Biochemist: How does an antibody grip a surface where greasy side chains lie among charged ones? Covering the first can strip water from the second. Our target is a DDE-type integrase/transposase/recombinase from Flavobacteriaceae, possibly just one domain of it.

The target sequence: MTRVKQPLETPKVLNECWSMDFMSDLLTDGRKVRVFNVLDDCNRKAIAIEAGLRYPTRAVMETLENLKQEIGTPKYIRSDNGSEFISKTFVNWCEKNFIEIKYT

The starting Fv: VH: EVQLVESGGGLIQPGGSLRLSCAASGLTFDDLDQSWVRQAPGKGLEWVSVLQDDGDTNYAGSVKGRFTISRDNSKNTLYLQMNSLRAEDTAVYYCARNEFGRLRLVWGQGTTVTVSS VL: DIQMTQSPSSLSASVGDRVTITCRASQSIEMALNWYQQKPGKAPKLLIYAADRLQSGVPSRFSGSGSGTDFTLTISSLQPEDFATYYCQQRYDKPSRTFGPGTKVDIK

Co-folded model of the target and the binder:
Amino acid sequence: MTRVKQPLETPKVLNECWSMDFMSDLLTDGRKVRVFNVLDDCNRKAIAIEAGLRYPTRAVMETLENLKQEIGTPKYIRSDNGSEFISKTFVNWCEKNFIEIKYT
Amino acid sequence: EVQLVESGGGLIQPGGSLRLSCAASGLTFDDLDQSWVRQAPGKGLEWVSVLQDDGDTNYAGSVKGRFTISRDNSKNTLYLQMNSLRAEDTAVYYCARNEFGRLRLVWGQGTTVTVSS
Amino acid sequence: DIQMTQSPSSLSASVGDRVTITCRASQSIEMALNWYQQKPGKAPKLLIYAADRLQSGVPSRFSGSGSGTDFTLTISSLQPEDFATYYCQQRYDKPSRTFGPGTKVDIK
């Protein structure tokens, strides 16, 4: 397991760093659902919780673009290196918006 | 962390050719943008060429038509083929690439090309 | 291409001085500006990226500011190891990644 070293002096400002991940859950009929979570690291509150059966990269990008329009973009995004978070679309969007990706 | 090591520099006569290599090591991923930058003796940094993530290539006007940037992803290596070399191409040549996350560049140590009669 | 200028071209300063170097772009580059330090015979070292973000391992006496066309690198208290040439580089224009001409900081 490789972890990126982080400074202990984390800013106490909203929209500085977001954390993103997926979790799994089950529908009552047994099908798996993906839940996409975006949290503000400052207060650890969810700023997006979105569910879908597949939740592909396009859906991730729609969620992030909606957040950009509503509250702006962070300086950093923390994420695992899952395929949806290493896509060219996601990485290009981050670069265009001056967001540094920090993979865990 | 990504580390870049350039090689292939040397002394060459005008009109000659050299191929520079830049081997990348460490934690690497799909190469997005990779570039060559040069610095003539006593001068500033000059952008030479970029290979973009979509495969498009671009060149500074001073080298266009003479230099070719390319890569071999199986070897994680960037190349610069330099043809029709001129005295003004004398420089230390650095390769650079984006780190994952694209806001920053990592630089190699440089390789020296000297073009003289 | 986006033209980058720097001011001053050189300066002399003493250890402990506050040093300010400016970089100007011919058109808006938003926050797409990096600052590098280069010592003779060495590769450039990244100091600041995205205009105001400090690279890991770089002392906190270095800071960057600005956006759009005007950018500043500041060294709050100059140290002996800070005597070097400093370059800005725009990363806004995808086909080119032009550099400023450099600012040499010498010991007074």

Structural biologist: Every structure and binding outcome here is computed, and none is measured. Numbering runs sequentially along each chain; antibody residues carry VH or VL, and the rest are the target's. The site includes helical Ile86, Val91 and Glu95, strand residues Glu100 and Ile101, and loop residues Lys75 and Phe98. We compare each mutant with the incumbent, the best design so far.

Biochemist: Could VL p.Arg53Asp weaken the interaction?

Structural biologist: Yes, it is predicted to. In CDR-L2, VL Arg53 lies against Lys75 and hydrogen-bonds to the backbones of Lys75 and Phe98. Aspartate cannot donate to backbone carbonyls, which may explain the loss, though the mutant has no reliable pose to inspect.

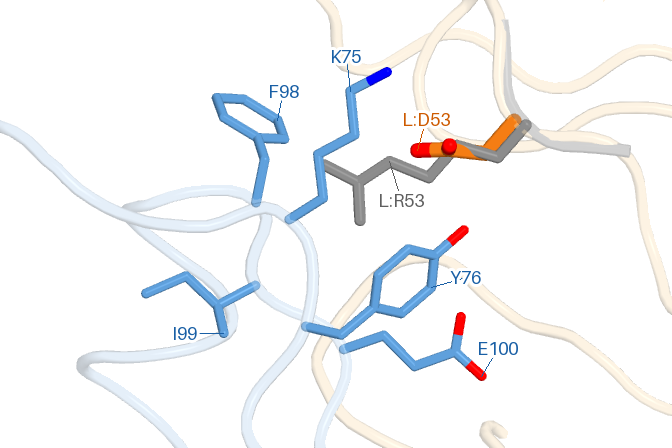
VL p.Arg53Asp on the earlier pose near Lys75 and Phe98, with the old side chain gray, the new one orange and target residues blue. Dashes in these pictures mark polar contacts in a single prediction; some don't hold up in repeat predictions, and the text doesn't count them.

Biochemist: If we make VL p.Arg53Asn, do we lose affinity?

Structural biologist: Yes, predicted affinity falls, and the pose is again uncertain. Asparagine can donate hydrogen bonds, but is probably too short to bridge those two backbone sites.

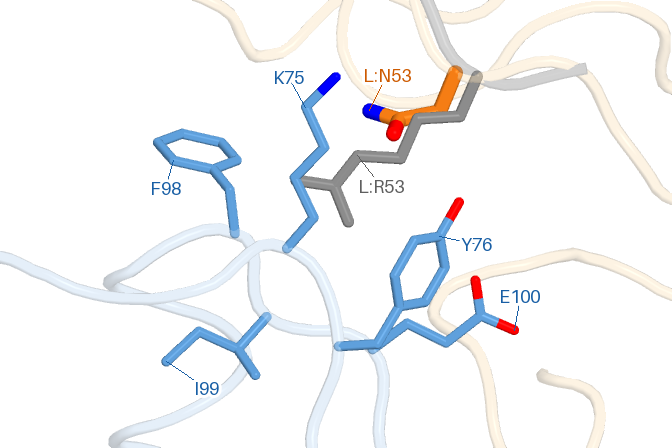
VL p.Arg53Asn on the earlier pose, near Lys75, Tyr76 and Phe98.

Biochemist: Does VH p.Leu103Phe/VL p.Glu30Phe loosen the hold on the target?

Structural biologist: Yes, the modelled hold is reduced. VH Leu103 in CDR-H3 nestles against Glu95, Phe98, Ile99 and Glu100, while VL Glu30 in CDR-L1 touches Phe98. Two new rings might crowd that loop, but the mutant cannot be placed with confidence, and neither replacement can be blamed alone.

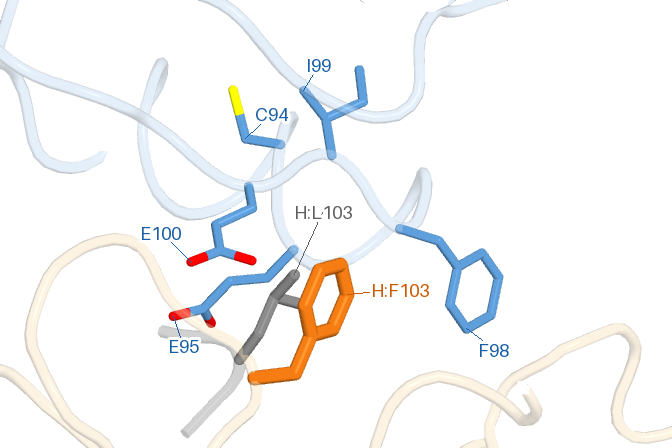
VH p.Leu103Phe with Glu95, Phe98, Ile99 and Glu100.

Biochemist: Does VL p.Tyr49Arg make the association less stable?

Structural biologist: Yes, the computed association is less stable. This framework tyrosine both rests on Glu100 and hydrogen-bonds to it. Arginine could in principle pair with that acid, yet no dependable pose emerges. I infer that the ring and hydroxyl fit better than a flexible cation.

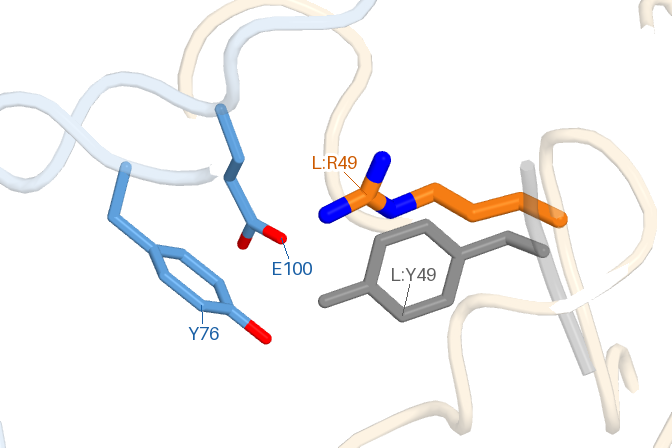
VL p.Tyr49Arg on the earlier pose, beside Tyr76 and Glu100.

Biochemist: Is the binder improved by VL p.Met31Val/p.Ala32Phe?

Structural biologist: It appears not; predicted binding worsens. Both original CDR-L1 residues lean on Phe98. Branched valine or the much larger phenylalanine may spoil that fit, but the pair changes together and the new contacts remain unresolved.

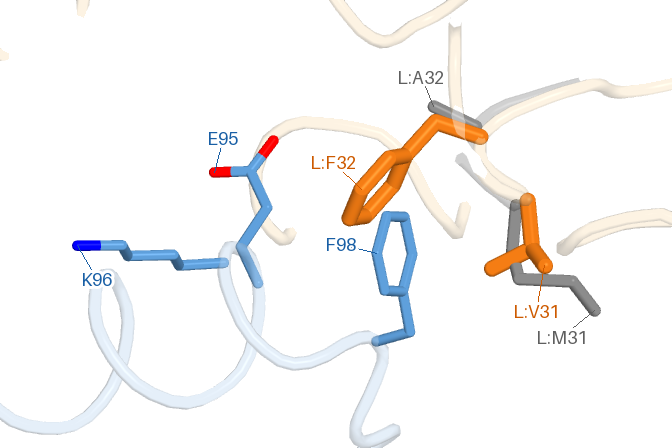
VL p.Met31Val/p.Ala32Phe on the earlier pose, near Glu95, Lys96 and Phe98.

Biochemist: What does VL p.Arg53Leu do to binding?

Structural biologist: It weakens predicted binding and leaves no trustworthy pose. Leucine could offer Lys75 a hydrocarbon surface, but its side chain makes no hydrogen bonds, so packing alone seems insufficient.

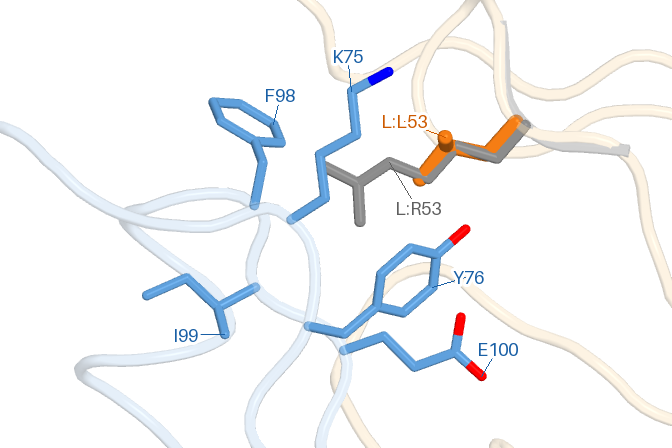
VL p.Arg53Leu on the earlier pose, near Lys75, Phe98 and Ile99.

Biochemist: Could VH p.Leu32Gln weaken the interaction?

Structural biologist: Unlikely; it is expected to stay similar. Neither residue at this CDR-H1 position touches the target consistently, so the added polarity presumably matters little. The starting design remains the incumbent.

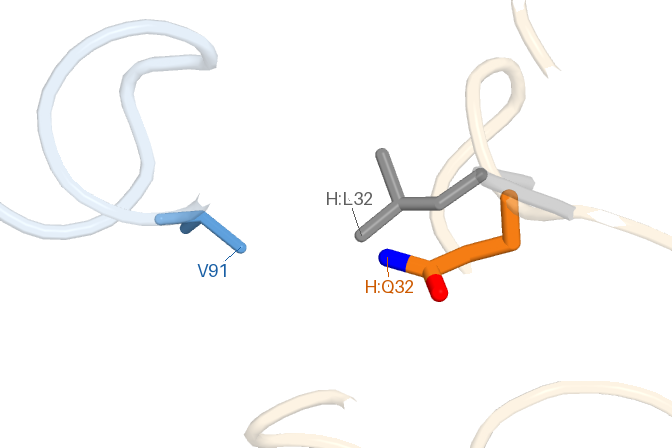
VH p.Leu32Gln with Val91.

Biochemist: If we make VH p.Phe100Ile/p.Arg102Lys, do we lose affinity?

Structural biologist: No, we gain a great deal in the prediction, and this becomes the incumbent. In CDR-H3, VH Phe100 lies on Ile86 and Tyr103, whereas isoleucine meets Ile86 and Val91, perhaps fitting those aliphatic helix residues better. VH Arg102 covers Val91 and Glu95, hydrogen-bonds to Asn92 and forms a salt bridge with Glu95; lysine gives all that up and only grazes Glu100 and Ile101. The contacts hardly explain so large a gain, and we cannot divide the credit.

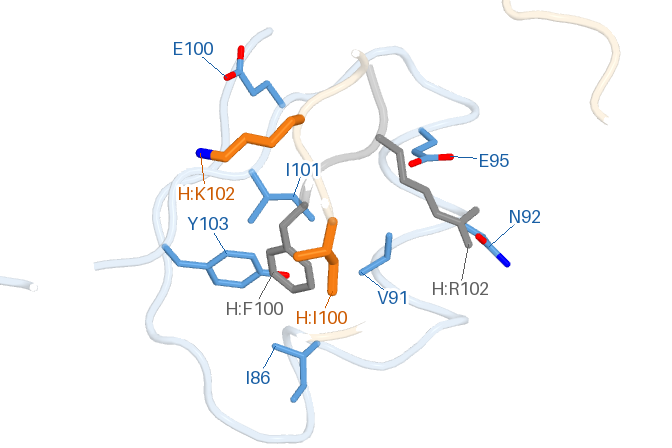
VH p.Phe100Ile/p.Arg102Lys with Ile86, Val91, Asn92, Glu95, Glu100, Ile101 and Tyr103.

Biochemist: Does VH p.Phe29Gly reduce the hold?

Structural biologist: No, the modelled hold is about the same. This CDR-H1 ring touches Ile86, and glycine makes no lasting contact. The ring may be dispensable because VH Ile100 also covers Ile86. With nothing gained, the incumbent keeps its phenylalanine.

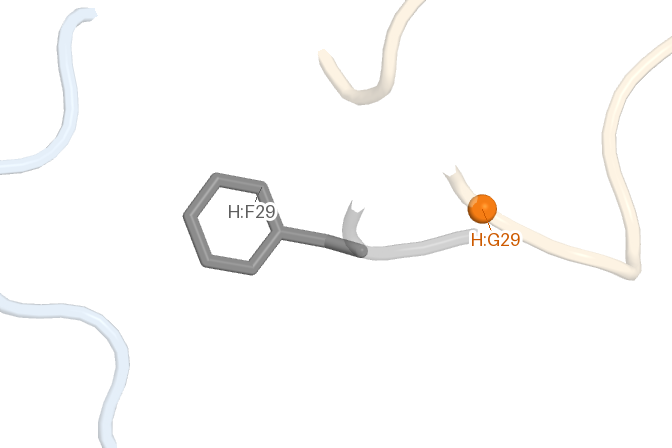
VH p.Phe29Gly, with the old binder laid onto the new pose and no target residue close enough to draw.

Biochemist: Does VH p.Asn98Asp destabilize the association?

Structural biologist: No, the computed association becomes more stable, so we carry it forward. Neither residue has a persistent target contact, leaving the gain unexplained. An effect on the shape of CDR-H3, where it sits, is only a guess.

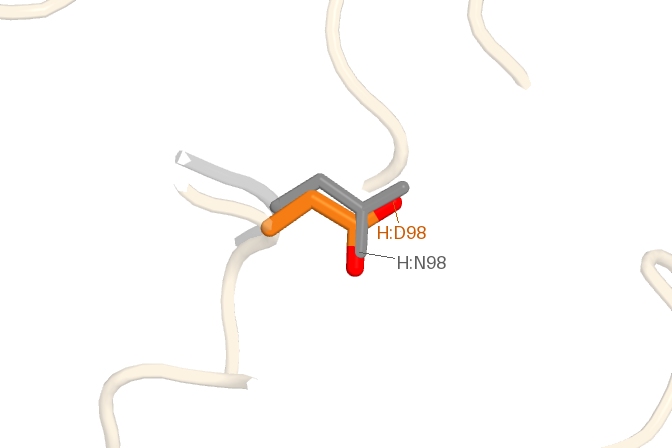
VH p.Asn98Asp, with no target residue close enough to draw.

Biochemist: Is the binder improved by VH p.Arg104Tyr?

Structural biologist: It appears so in the predictions, making this the new incumbent. The CDR-H3 arginine forms a salt bridge with Glu100, which tyrosine merely brushes. However, VH Lys102 now settles against Glu100 and takes over the bridge. Perhaps the acid is better served when two cations are not competing for it.

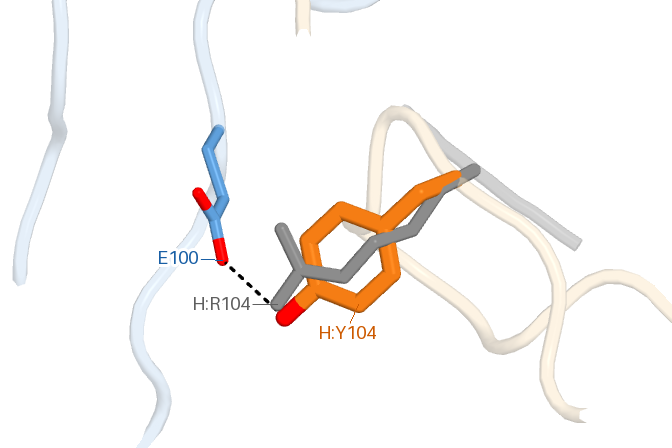
VH p.Arg104Tyr beside Glu100.

Biochemist: What does VL p.Arg53Ser do to binding?

Structural biologist: It greatly weakens predicted binding. Serine manages a hydrogen bond to Lys75, but arginine's packing and its link to the Phe98 backbone disappear, and the pose shifts. A short polar group apparently cannot anchor both places.

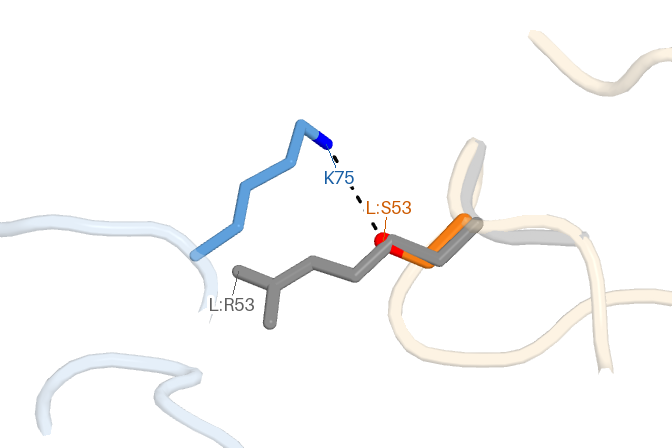
VL p.Arg53Ser near Lys75, with the old binder laid onto the new pose.

Biochemist: Could VH p.Tyr104Trp/p.Leu105Met weaken the interaction?

Structural biologist: Unlikely; the models say it should strengthen it, and both replacements join the incumbent. Tryptophan rests on Glu100 where tyrosine only skims it, while VH position 105 has no regular target contact either way. VH Lys102 gains a hydrogen bond to the Ile101 backbone, and VL Arg97 a salt bridge with Glu95. Against that, VH Leu103 leaves Glu100, and VH Asp98 comes near the like charge of Glu95. The broader ring may help seat the loop, but its share is not isolated.

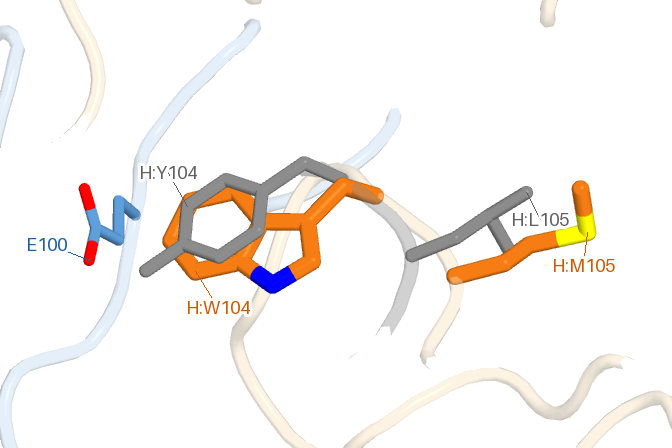
VH p.Tyr104Trp/p.Leu105Met with Glu100.

Biochemist: If we make VL p.Arg53Gly, do we lose affinity?

Structural biologist: Yes, predicted affinity falls sharply, with no convincing pose. Glycine has no side chain to reach Lys75 or Phe98. Like aspartate, asparagine, leucine and serine, it lacks arginine's combination of length and hydrogen-bond donors, the likely common cause.

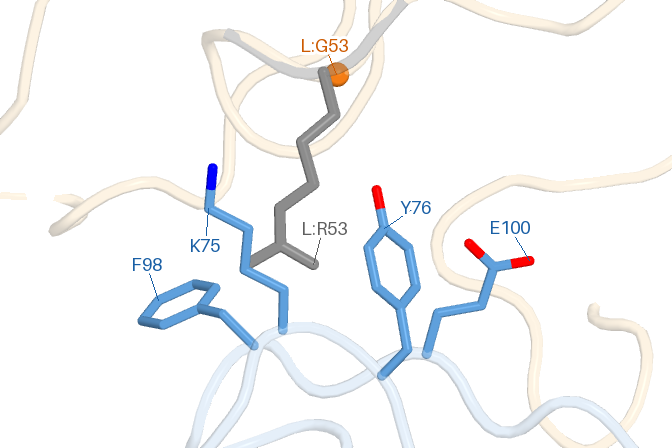
VL p.Arg53Gly on the earlier pose, near Lys75, Tyr76 and Phe98.

Biochemist: Does VL p.Tyr49Leu loosen the hold?

Structural biologist: Yes, the modelled hold is reduced. Leucine loses both of tyrosine's interactions with Glu100, and VH Lys102 loses its bond to the Ile101 backbone. VL Ala50 and VL Arg53 now press on Phe98, and VH Asp98 is no longer close to Glu95, but apparently that does not compensate. Together with the arginine mutant, this suggests a preference for the hydroxyl-bearing ring.

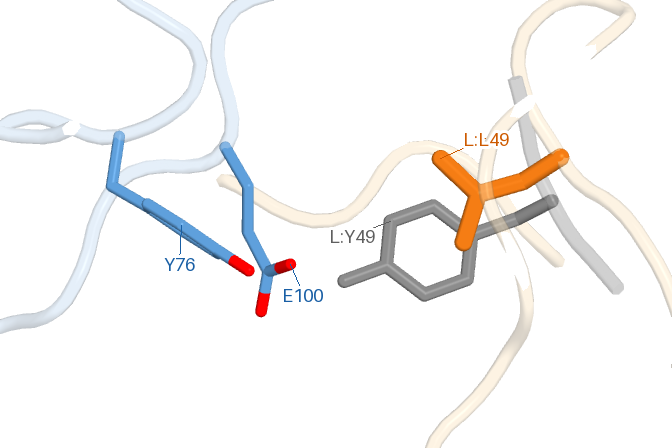
VL p.Tyr49Leu beside Tyr76 and Glu100.

Biochemist: Does VH p.Leu103Arg make the association less stable?

Structural biologist: Yes, much less stable by prediction. Leucine sits against Glu95, Phe98 and Ile99, while the arginine mutant has no well-defined pose. Despite the nearby acids, this spot probably suits a compact hydrophobe, which also fits the earlier double mutant containing phenylalanine here.

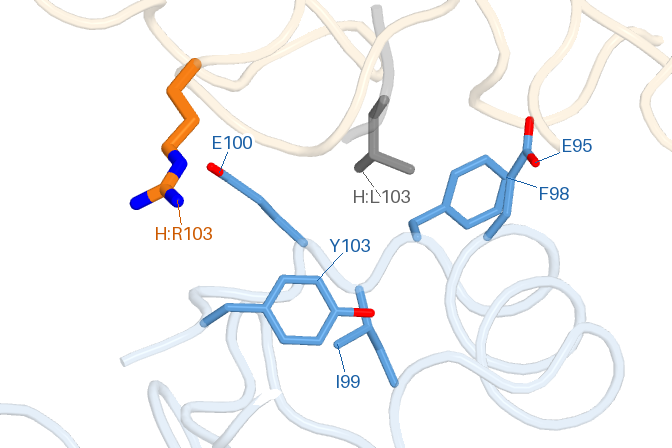
VH p.Leu103Arg on the earlier pose, among Glu95, Phe98, Ile99, Glu100 and Tyr103.

Biochemist: Which design is best overall?

Structural biologist: The one carrying VH p.Asn98Asp/p.Phe100Ile/p.Arg102Lys/p.Arg104Trp/p.Leu105Met, with VL unchanged. It is predicted to bind far better than the start, and its modelled interface is confident.

Its sequence: VH: EVQLVESGGGLIQPGGSLRLSCAASGLTFDDLDQSWVRQAPGKGLEWVSVLQDDGDTNYAGSVKGRFTISRDNSKNTLYLQMNSLRAEDTAVYYCARDEIGKLWMVWGQGTTVTVSS VL: DIQMTQSPSSLSASVGDRVTITCRASQSIEMALNWYQQKPGKAPKLLIYAADRLQSGVPSRFSGSGSGTDFTLTISSLQPEDFATYYCQQRYDKPSRTFGPGTKVDIK

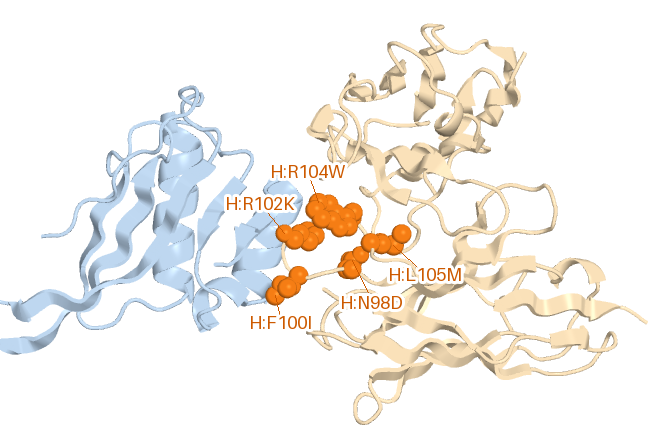
The final complex, with the target pale blue, the binder pale orange and side chains that differ from the start as orange spheres.

Biochemist: So what does this target want from a binder?

Structural biologist: The predictions favor moderately sized hydrophobes on its greasy patches: VH Ile100 against Ile86, Val91 and Tyr103, and VH Leu103 against Phe98 and Ile99, with VL residues 30 to 32 also cradling Phe98. They favor surrounding Glu100 with one cation, VH Lys102, and the rings of VH Trp104 and VL Tyr49, while VL Arg91 and VL Arg97 pair with Glu95. Exposed backbone finds partners too: VL Arg53 reaches Lys75 and Phe98, and VH Gly101 and VH Lys102 bond to Ile101. VH Asp98 is favored for reasons the contacts do not reveal.

The models argue against shortening VL Arg53, replacing VL Tyr49 or putting a charge at VH position 103 and, less certainly, against crowding Phe98 with new rings. They also caution against adding arginine simply because an acid is near: this site seems to reward a cation only where it fits.